An aspartate on a helix of the target, a bacterial YhbY family RNA-binding protein, marks a site where charged side chains lie among small nonpolar ones. A 72-residue minibinder faces this site with its first and third helices. All structures here are modeled, so every effect on binding is a prediction rather than a measurement.

Target: MGLQGYQRKFLRGLAHELRPVIQIGESGVSAGVVRALDTALGDHELVKVRLREPKDKKARAQQLADVSRAELCGLVGHTVILYRRRPKSPKIKLPVR

Starting binder: DEIEEVRELFRELLIYADENPGISKAEFRRLFEEAQQRFRRIFRRRRGSKELERIFASFLEIFESFARELDR

The predicted pose of the binder on its target:
Amino acid sequence: MGLQGYQRKFLRGLAHELRPVIQIGESGVSAGVVRALDTALGDHELVKVRLREPKDKKARAQQLADVSRAELCGLVGHTVILYRRRPKSPKIKLPVR
Amino acid sequence: DEIEEVRELFRELLIYADENPGISKAEFRRLFEEAQQRFRRIFRRRRGSKELERIFASFLEIFESFARELDR
Repeated sequence: MGLQGYQRKFLRGLAHELRPVIQIGESGVSAGVVRALDTALGDHELVKVRLREPKDKKARAQQLADVSRAELCGLVGHTVILYRRRPKSPKIKLPVR
Repeated sequence: DEIEEVRELFRELLIYADENPGISKAEFRRLFEEAQQRFRRIFRRRRGSKELERIFASFLEIFESFARELDR
């Protein structure tokens, strides 16, 4: 079951204060990026990824969500916002209604 | 879930490759081929899954980039 629109909006709001944990350049998504993103999502649940010079930023954003098993919450400018809930001790309380 | 099995399979291989920078191109290719065989078995049962195809494509780009780096 994916996120509802109001939940994505909530998460985008929380992400406003965050700084990107990873930058993706022209070389694209490396194995190291996949590992770093997995760790960051496990630590924080909500992370930002900066795309330096994206050719197709929507496709790149979806790729990041796919390889990290994360929900794509938004793409604001060149910043991808990803969320992955921790199964047993979630840190972020999502709104309901 | 078979889709999550595919994700985990490819993600584990990428993490292993990153943790083992001395891996030979031949060894990496062999491991990737084994993962692809598992993918094909799952894909056969889930024929027509656009999600599964998208997930595979997402990982394939990364695998190809890594393989090119192993050439040098």

Each variant is built on, and compared with, the best design so far, called the template. Residues belong to the binder unless assigned to the target.

## Variant 1: positions 4 and 18

Mutating Glu4 to Leu and Asp18 to Glu is predicted to disfavor complex formation. In the template, Glu4 rests against target Arg69, while Asp18 touches target Ala31 and pairs with target Arg35. The variant has no reliable pose, so neither the lost charge nor the longer acid can be singled out.

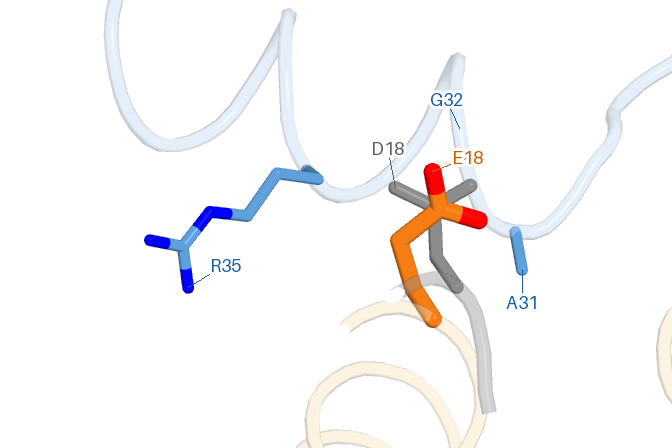
Asp18 to Glu beside target Ala31, Gly32 and Arg35, with the old side chain gray, the new one orange and target residues blue. The close-ups each come from a single predicted structure, whose polar contacts are dashed; the discussion ignores those that don't recur across predictions.

## Variant 2: position 51

Glu51 to Arg probably makes no difference to predicted binding. Neither side chain touches the target consistently, which may explain why charge reversal is tolerated. The template stays.

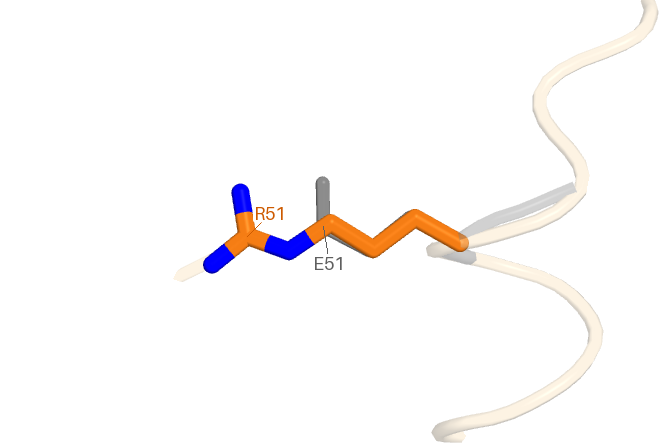
Glu51 to Arg, with no target residue near enough to draw.

## Variant 3: positions 59 and 62

With Phe59 to Tyr and Ile62 to Leu, the modeled association deteriorates. The original residues cover target Val67 and target Val29 and Ser30, respectively. An added hydroxyl or altered branching could disturb this fit, but no dependable pose emerges to show it.

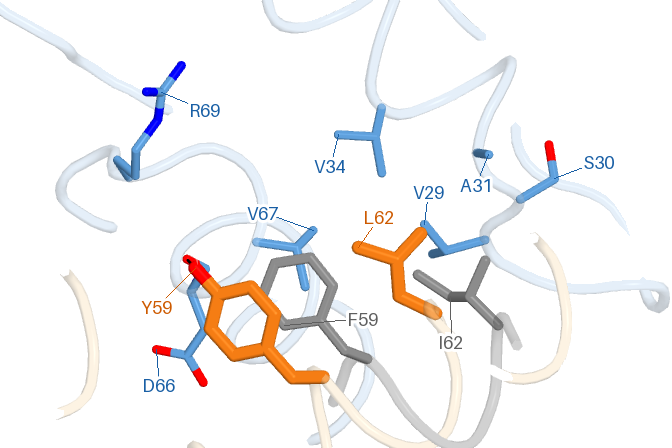
Phe59 to Tyr and Ile62 to Leu near target Val29, Ser30 and Val67.

## Variant 4: positions 11 and 58

By the model's reckoning, Arg11 to Phe with Ser58 to Ala gives a stronger binder, which becomes the template. Position 11 trades a salt bridge with target Asp38 for packing against target Val34, Asp38 and Arg69. Ala58 keeps the packing and backbone hydrogen bond with target Gln63 but loses serine's hydrogen bond to target Asp66. The ring's broader coverage plausibly helps, although the mutations are not separated.

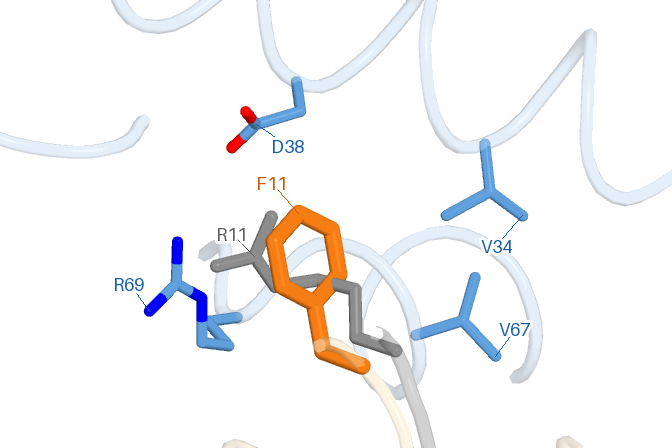
Arg11 to Phe among target Val34, Asp38, Val67 and Arg69.

## Variant 5: positions 7 and 19

Carrying Arg7 to Asp and Glu19 to Asp, the binder is expected to bind far worse and has no credible pose. Arg7 forms a salt bridge and backbone hydrogen bond with target Asp66, and Glu19 pairs with target Arg35. An acid at position 7 may repel target Asp66.

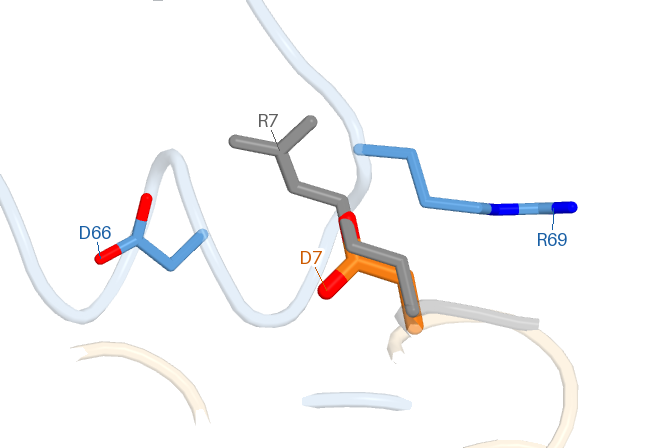
Arg7 to Asp, overlaid on the earlier design's pose, near target Asp66 and Arg69.

## Variant 6: positions 11 and 61

Relative to the template, Phe11 to Arg with Glu61 to Tyr strongly disfavors the predicted complex. The variant gives up both the ring over target Val34 and the acid that pairs with target Arg60 and hydrogen-bonds to target Gln63. Either loss could matter, and the pose is unresolved.

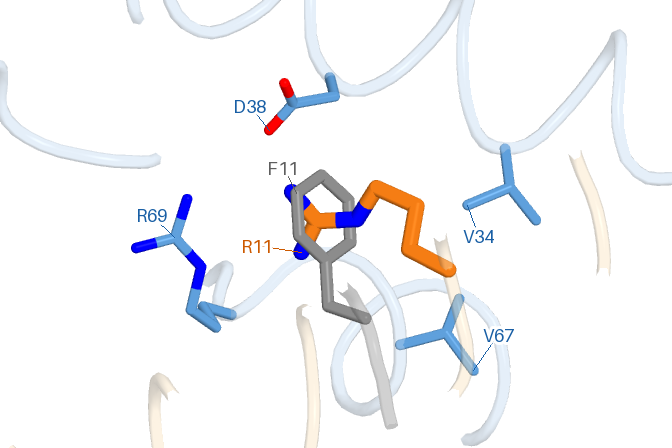
Phe11 to Arg near target Val34, Asp38, Val67 and Arg69.

## Variant 7: positions 11 and 54

Phe11 to Met with Arg54 to Phe is predicted to impair binding severely. Flexible methionine may replace the flat ring poorly, and Phe54 cannot reproduce arginine's salt bridge with target Asp66. Without a trustworthy pose, both explanations remain conjecture.

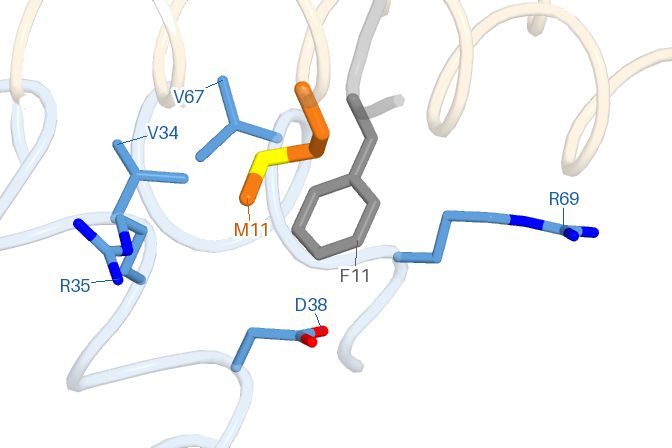
Phe11 to Met near target Val34, Asp38 and Arg69.

## Variant 8: positions 4 and 58

With Glu4 to Tyr and Ala58 to Gln, computed association deteriorates sharply, and the binder cannot be placed reliably. Glu4 only grazes target Arg69, whereas Ala58 lies directly against target Gln63. Glutamine may be too long there, though tyrosine could also contribute.

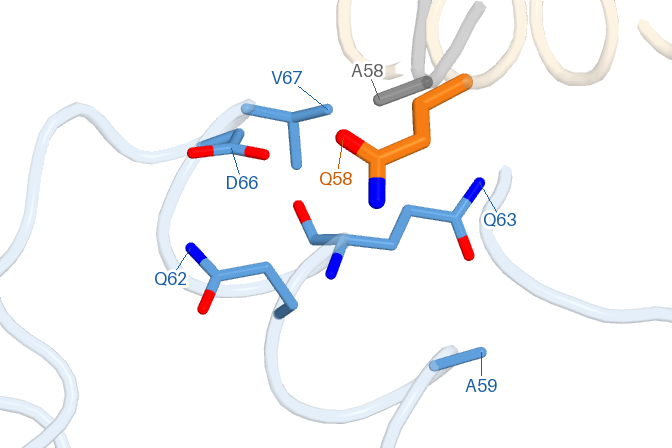
Ala58 to Gln near target Gln62, Gln63, Asp66 and Val67.

## Variant 9: position 7

By the model's reckoning, Arg7 to Ala yields a weaker binder. Alanine still touches target Arg69 but loses the salt bridge and backbone hydrogen bond to target Asp66. Neighboring Glu8 also loses its pairing with target Arg69. This single mutation suggests that arginine's reach and polar tip matter.

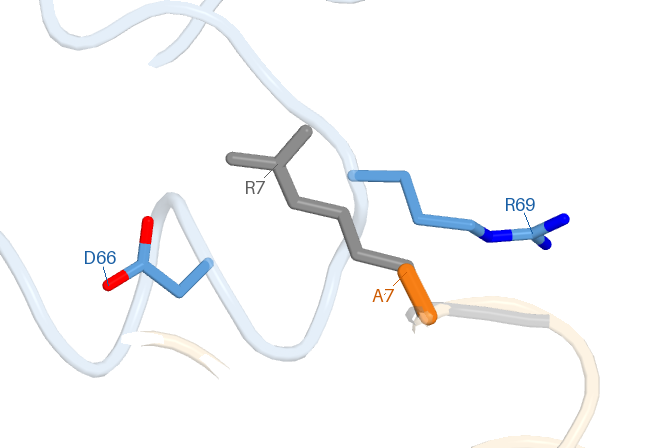
Arg7 to Ala beside target Asp66 and Arg69.

## Variant 10: position 19

Carrying Glu19 to Met, the binder is predicted to bind far better and becomes the template. Methionine keeps the packing on target Arg35 without the salt bridge. Elsewhere, Phe59 gains contact with target Asp66 and Ile62 with target Val67, while Arg7 loses its hydrogen bond to the backbone of target Asp66. The binder may sit slightly differently, but these contacts do not clearly explain so large a gain.

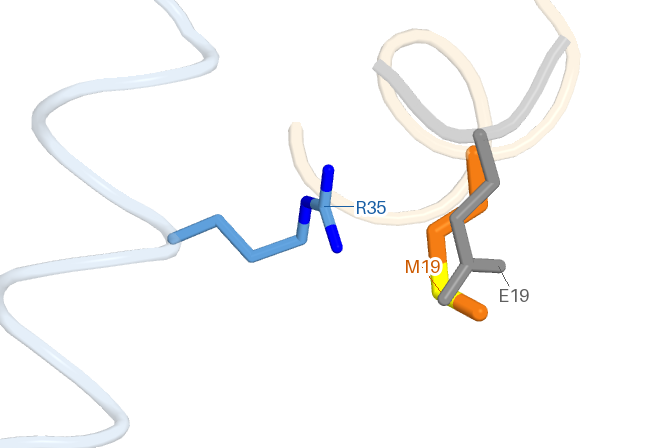
Glu19 to Met beside target Arg35.

## Variant 11: positions 15 and 58

Ile15 to Met with Ala58 to Asn seems to favor the modeled complex, and both mutations are carried forward. Met15 extends isoleucine's packing on target Arg35 to target Val34. Asn58 retains the contacts with target Gln63 and restores a hydrogen bond to target Asp66. Either could account for the gain.

Meanwhile, Arg7 exchanges its salt bridge with target Asp66 for a hydrogen bond to the backbone of target Ala65. Met19 leaves target Arg35, and Ile62 leaves target Ala31.

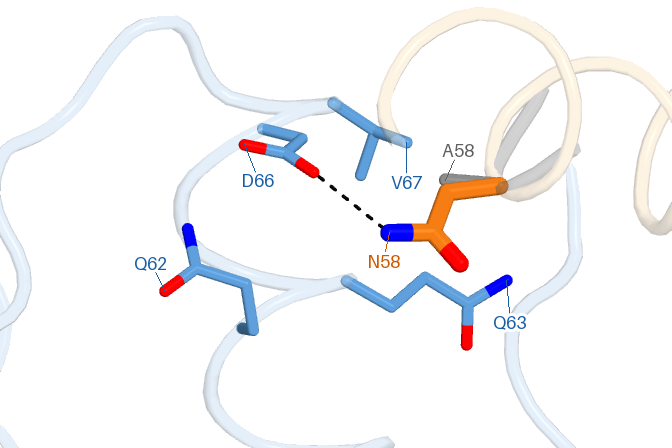
Ala58 to Asn near target Gln62, Gln63, Asp66 and Val67.

## Variant 12: positions 2 and 19

Glu2 to Asp with Met19 to Asp leaves predicted binding about the same, so the template stays. Position 2 remains away from the target. Asp19 pairs with target Arg35, and Met15 gains a backbone hydrogen bond to that residue. Methionine at position 19 therefore appears replaceable in this template.

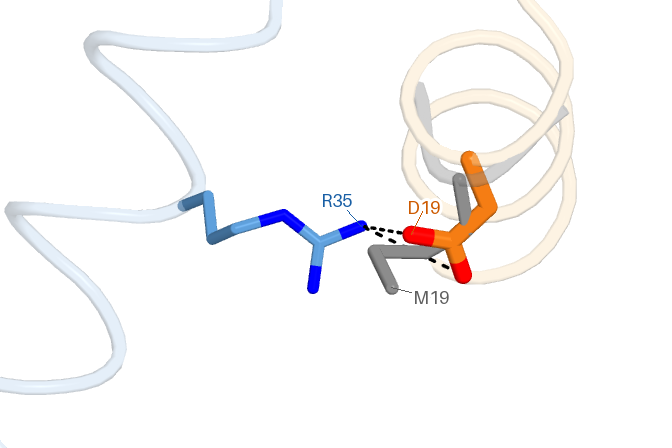
Met19 to Asp beside target Arg35.

## Variant 13: positions 8 and 54

With Glu8 to Gln and Arg54 to Ala, modeled association seems to hold, and the template is unchanged. Gln8 replaces a salt bridge to target Arg69 with a hydrogen bond and packing. Ala54 gives up arginine's contact with target Gln62 and only brushes target Asp66. Arg7 regains its salt bridge with that aspartate, perhaps compensating, while releasing target Ala65.

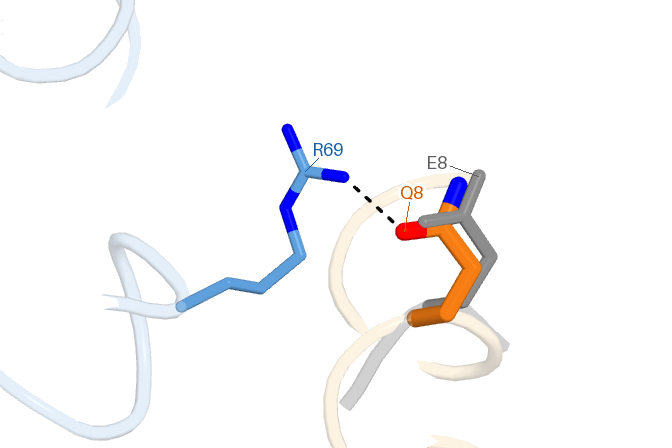
Glu8 to Gln beside target Arg69.

## Variant 14: positions 14 and 15

By the model's reckoning, Leu14 to Trp with Met15 to Lys makes a weaker binder. Position 14 shifts from target Ala31 and Val34 to target Val34 and Arg35, and Lys15 trades methionine's packing for a salt bridge with target Asp38. Phe11 loses target Val34, and Asp18 loses target Ala31. New salt bridges from Glu4 to target Arg69 and Arg7 to target Asp66 apparently cannot offset the disturbed packing.

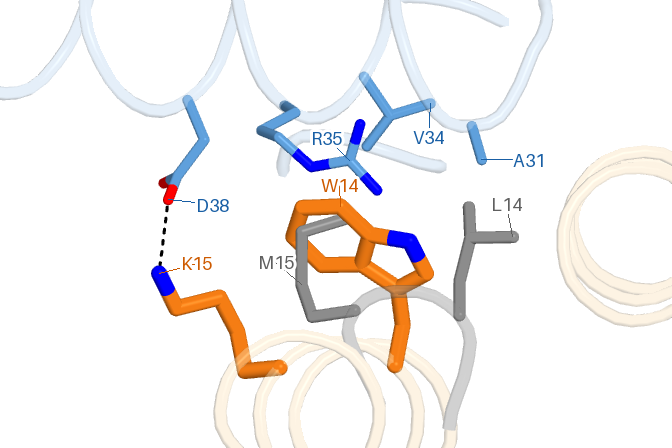
Leu14 to Trp and Met15 to Lys near target Ala31, Val34, Arg35 and Asp38.

## Variant 15: position 59

Carrying Phe59 to Ile, the binder is expected to bind far worse. Isoleucine scarcely reaches target Val67, which the ring covered. Ile62 also loses target Ser30 and Glu8 its salt bridge with target Arg69, although binder Phe66 gains target Ala31. Nonpolar character alone seems insufficient without the right size and shape.

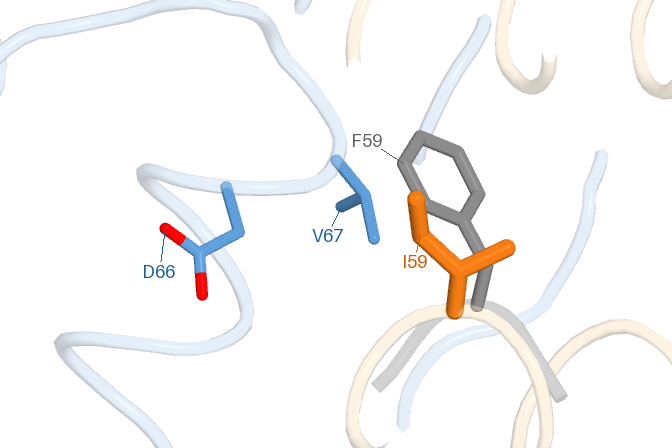
Phe59 to Ile beside target Asp66 and Val67.

## Variant 16: positions 7 and 8

Arg7 to Leu with Glu8 to Asp is predicted to disfavor complex formation. Asp8 preserves the salt bridge with target Arg69. Leu7 touches that arginine too, but loses contact with target Asp66 and the hydrogen bonds to the backbone of target Ala65 and Ala70. Losing Arg7 is the likelier cause, consistent with the alanine variant.

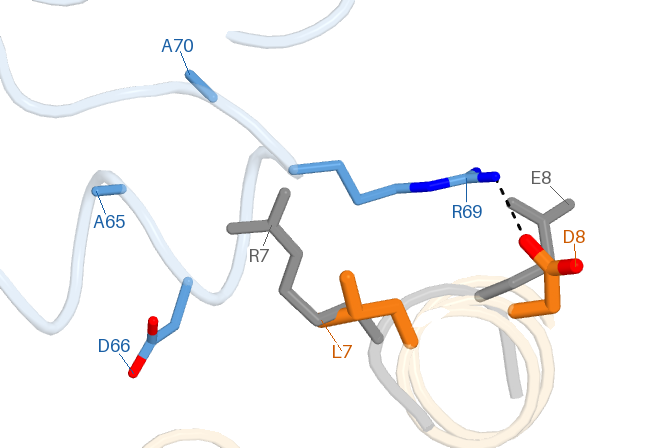
Arg7 to Leu and Glu8 to Asp near target Ala65, Asp66, Arg69 and Ala70.

## What the target asks of a binder

The best design overall is variant 11, carrying Phe11, Met15, Met19 and Asn58. It has a confidently modeled interface and is predicted to bind far better than the starting binder.

Final binder: DEIEEVRELFFELLMYADMNPGISKAEFRRLFEEAQQRFRRIFRRRRGSKELERIFANFLEIFESFARELDR

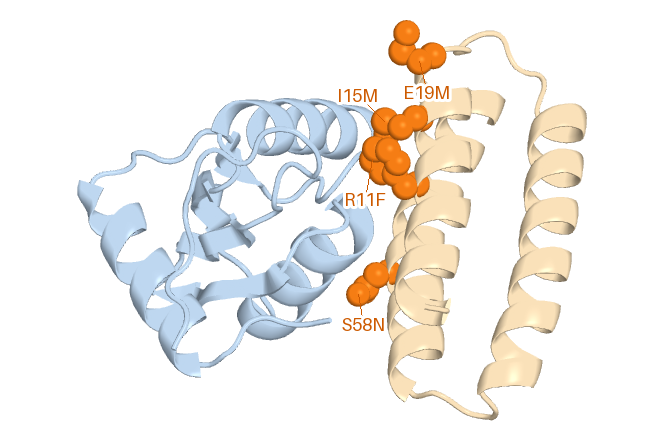
The final complex, with the target pale blue, the binder pale orange and side chains differing from the start as orange spheres.

The predictions most directly favor Arg7, whose polar tip reaches the target backbone around Ala65 to Ala70, and Phe59, whose ring covers target Val67. Evidence from paired mutations supports Phe11, Leu14 and Met15 as a nonpolar cover over target Val34, and Ile62 against target Val29 and Ser30. Position 58 seems to suit a compact residue such as asparagine, able to hydrogen-bond to target Asp66.

Asp18 and Glu61 complement target Arg35 and Arg60, though neither is tested alone. Methionine is favored over glutamate at position 19, with aspartate tolerated later, and the charges at positions 8 and 54 appear dispensable together. The predictions argue against replacing Arg7, shrinking Phe59, or trading nonpolar packing around target Val34 for extra salt bridges.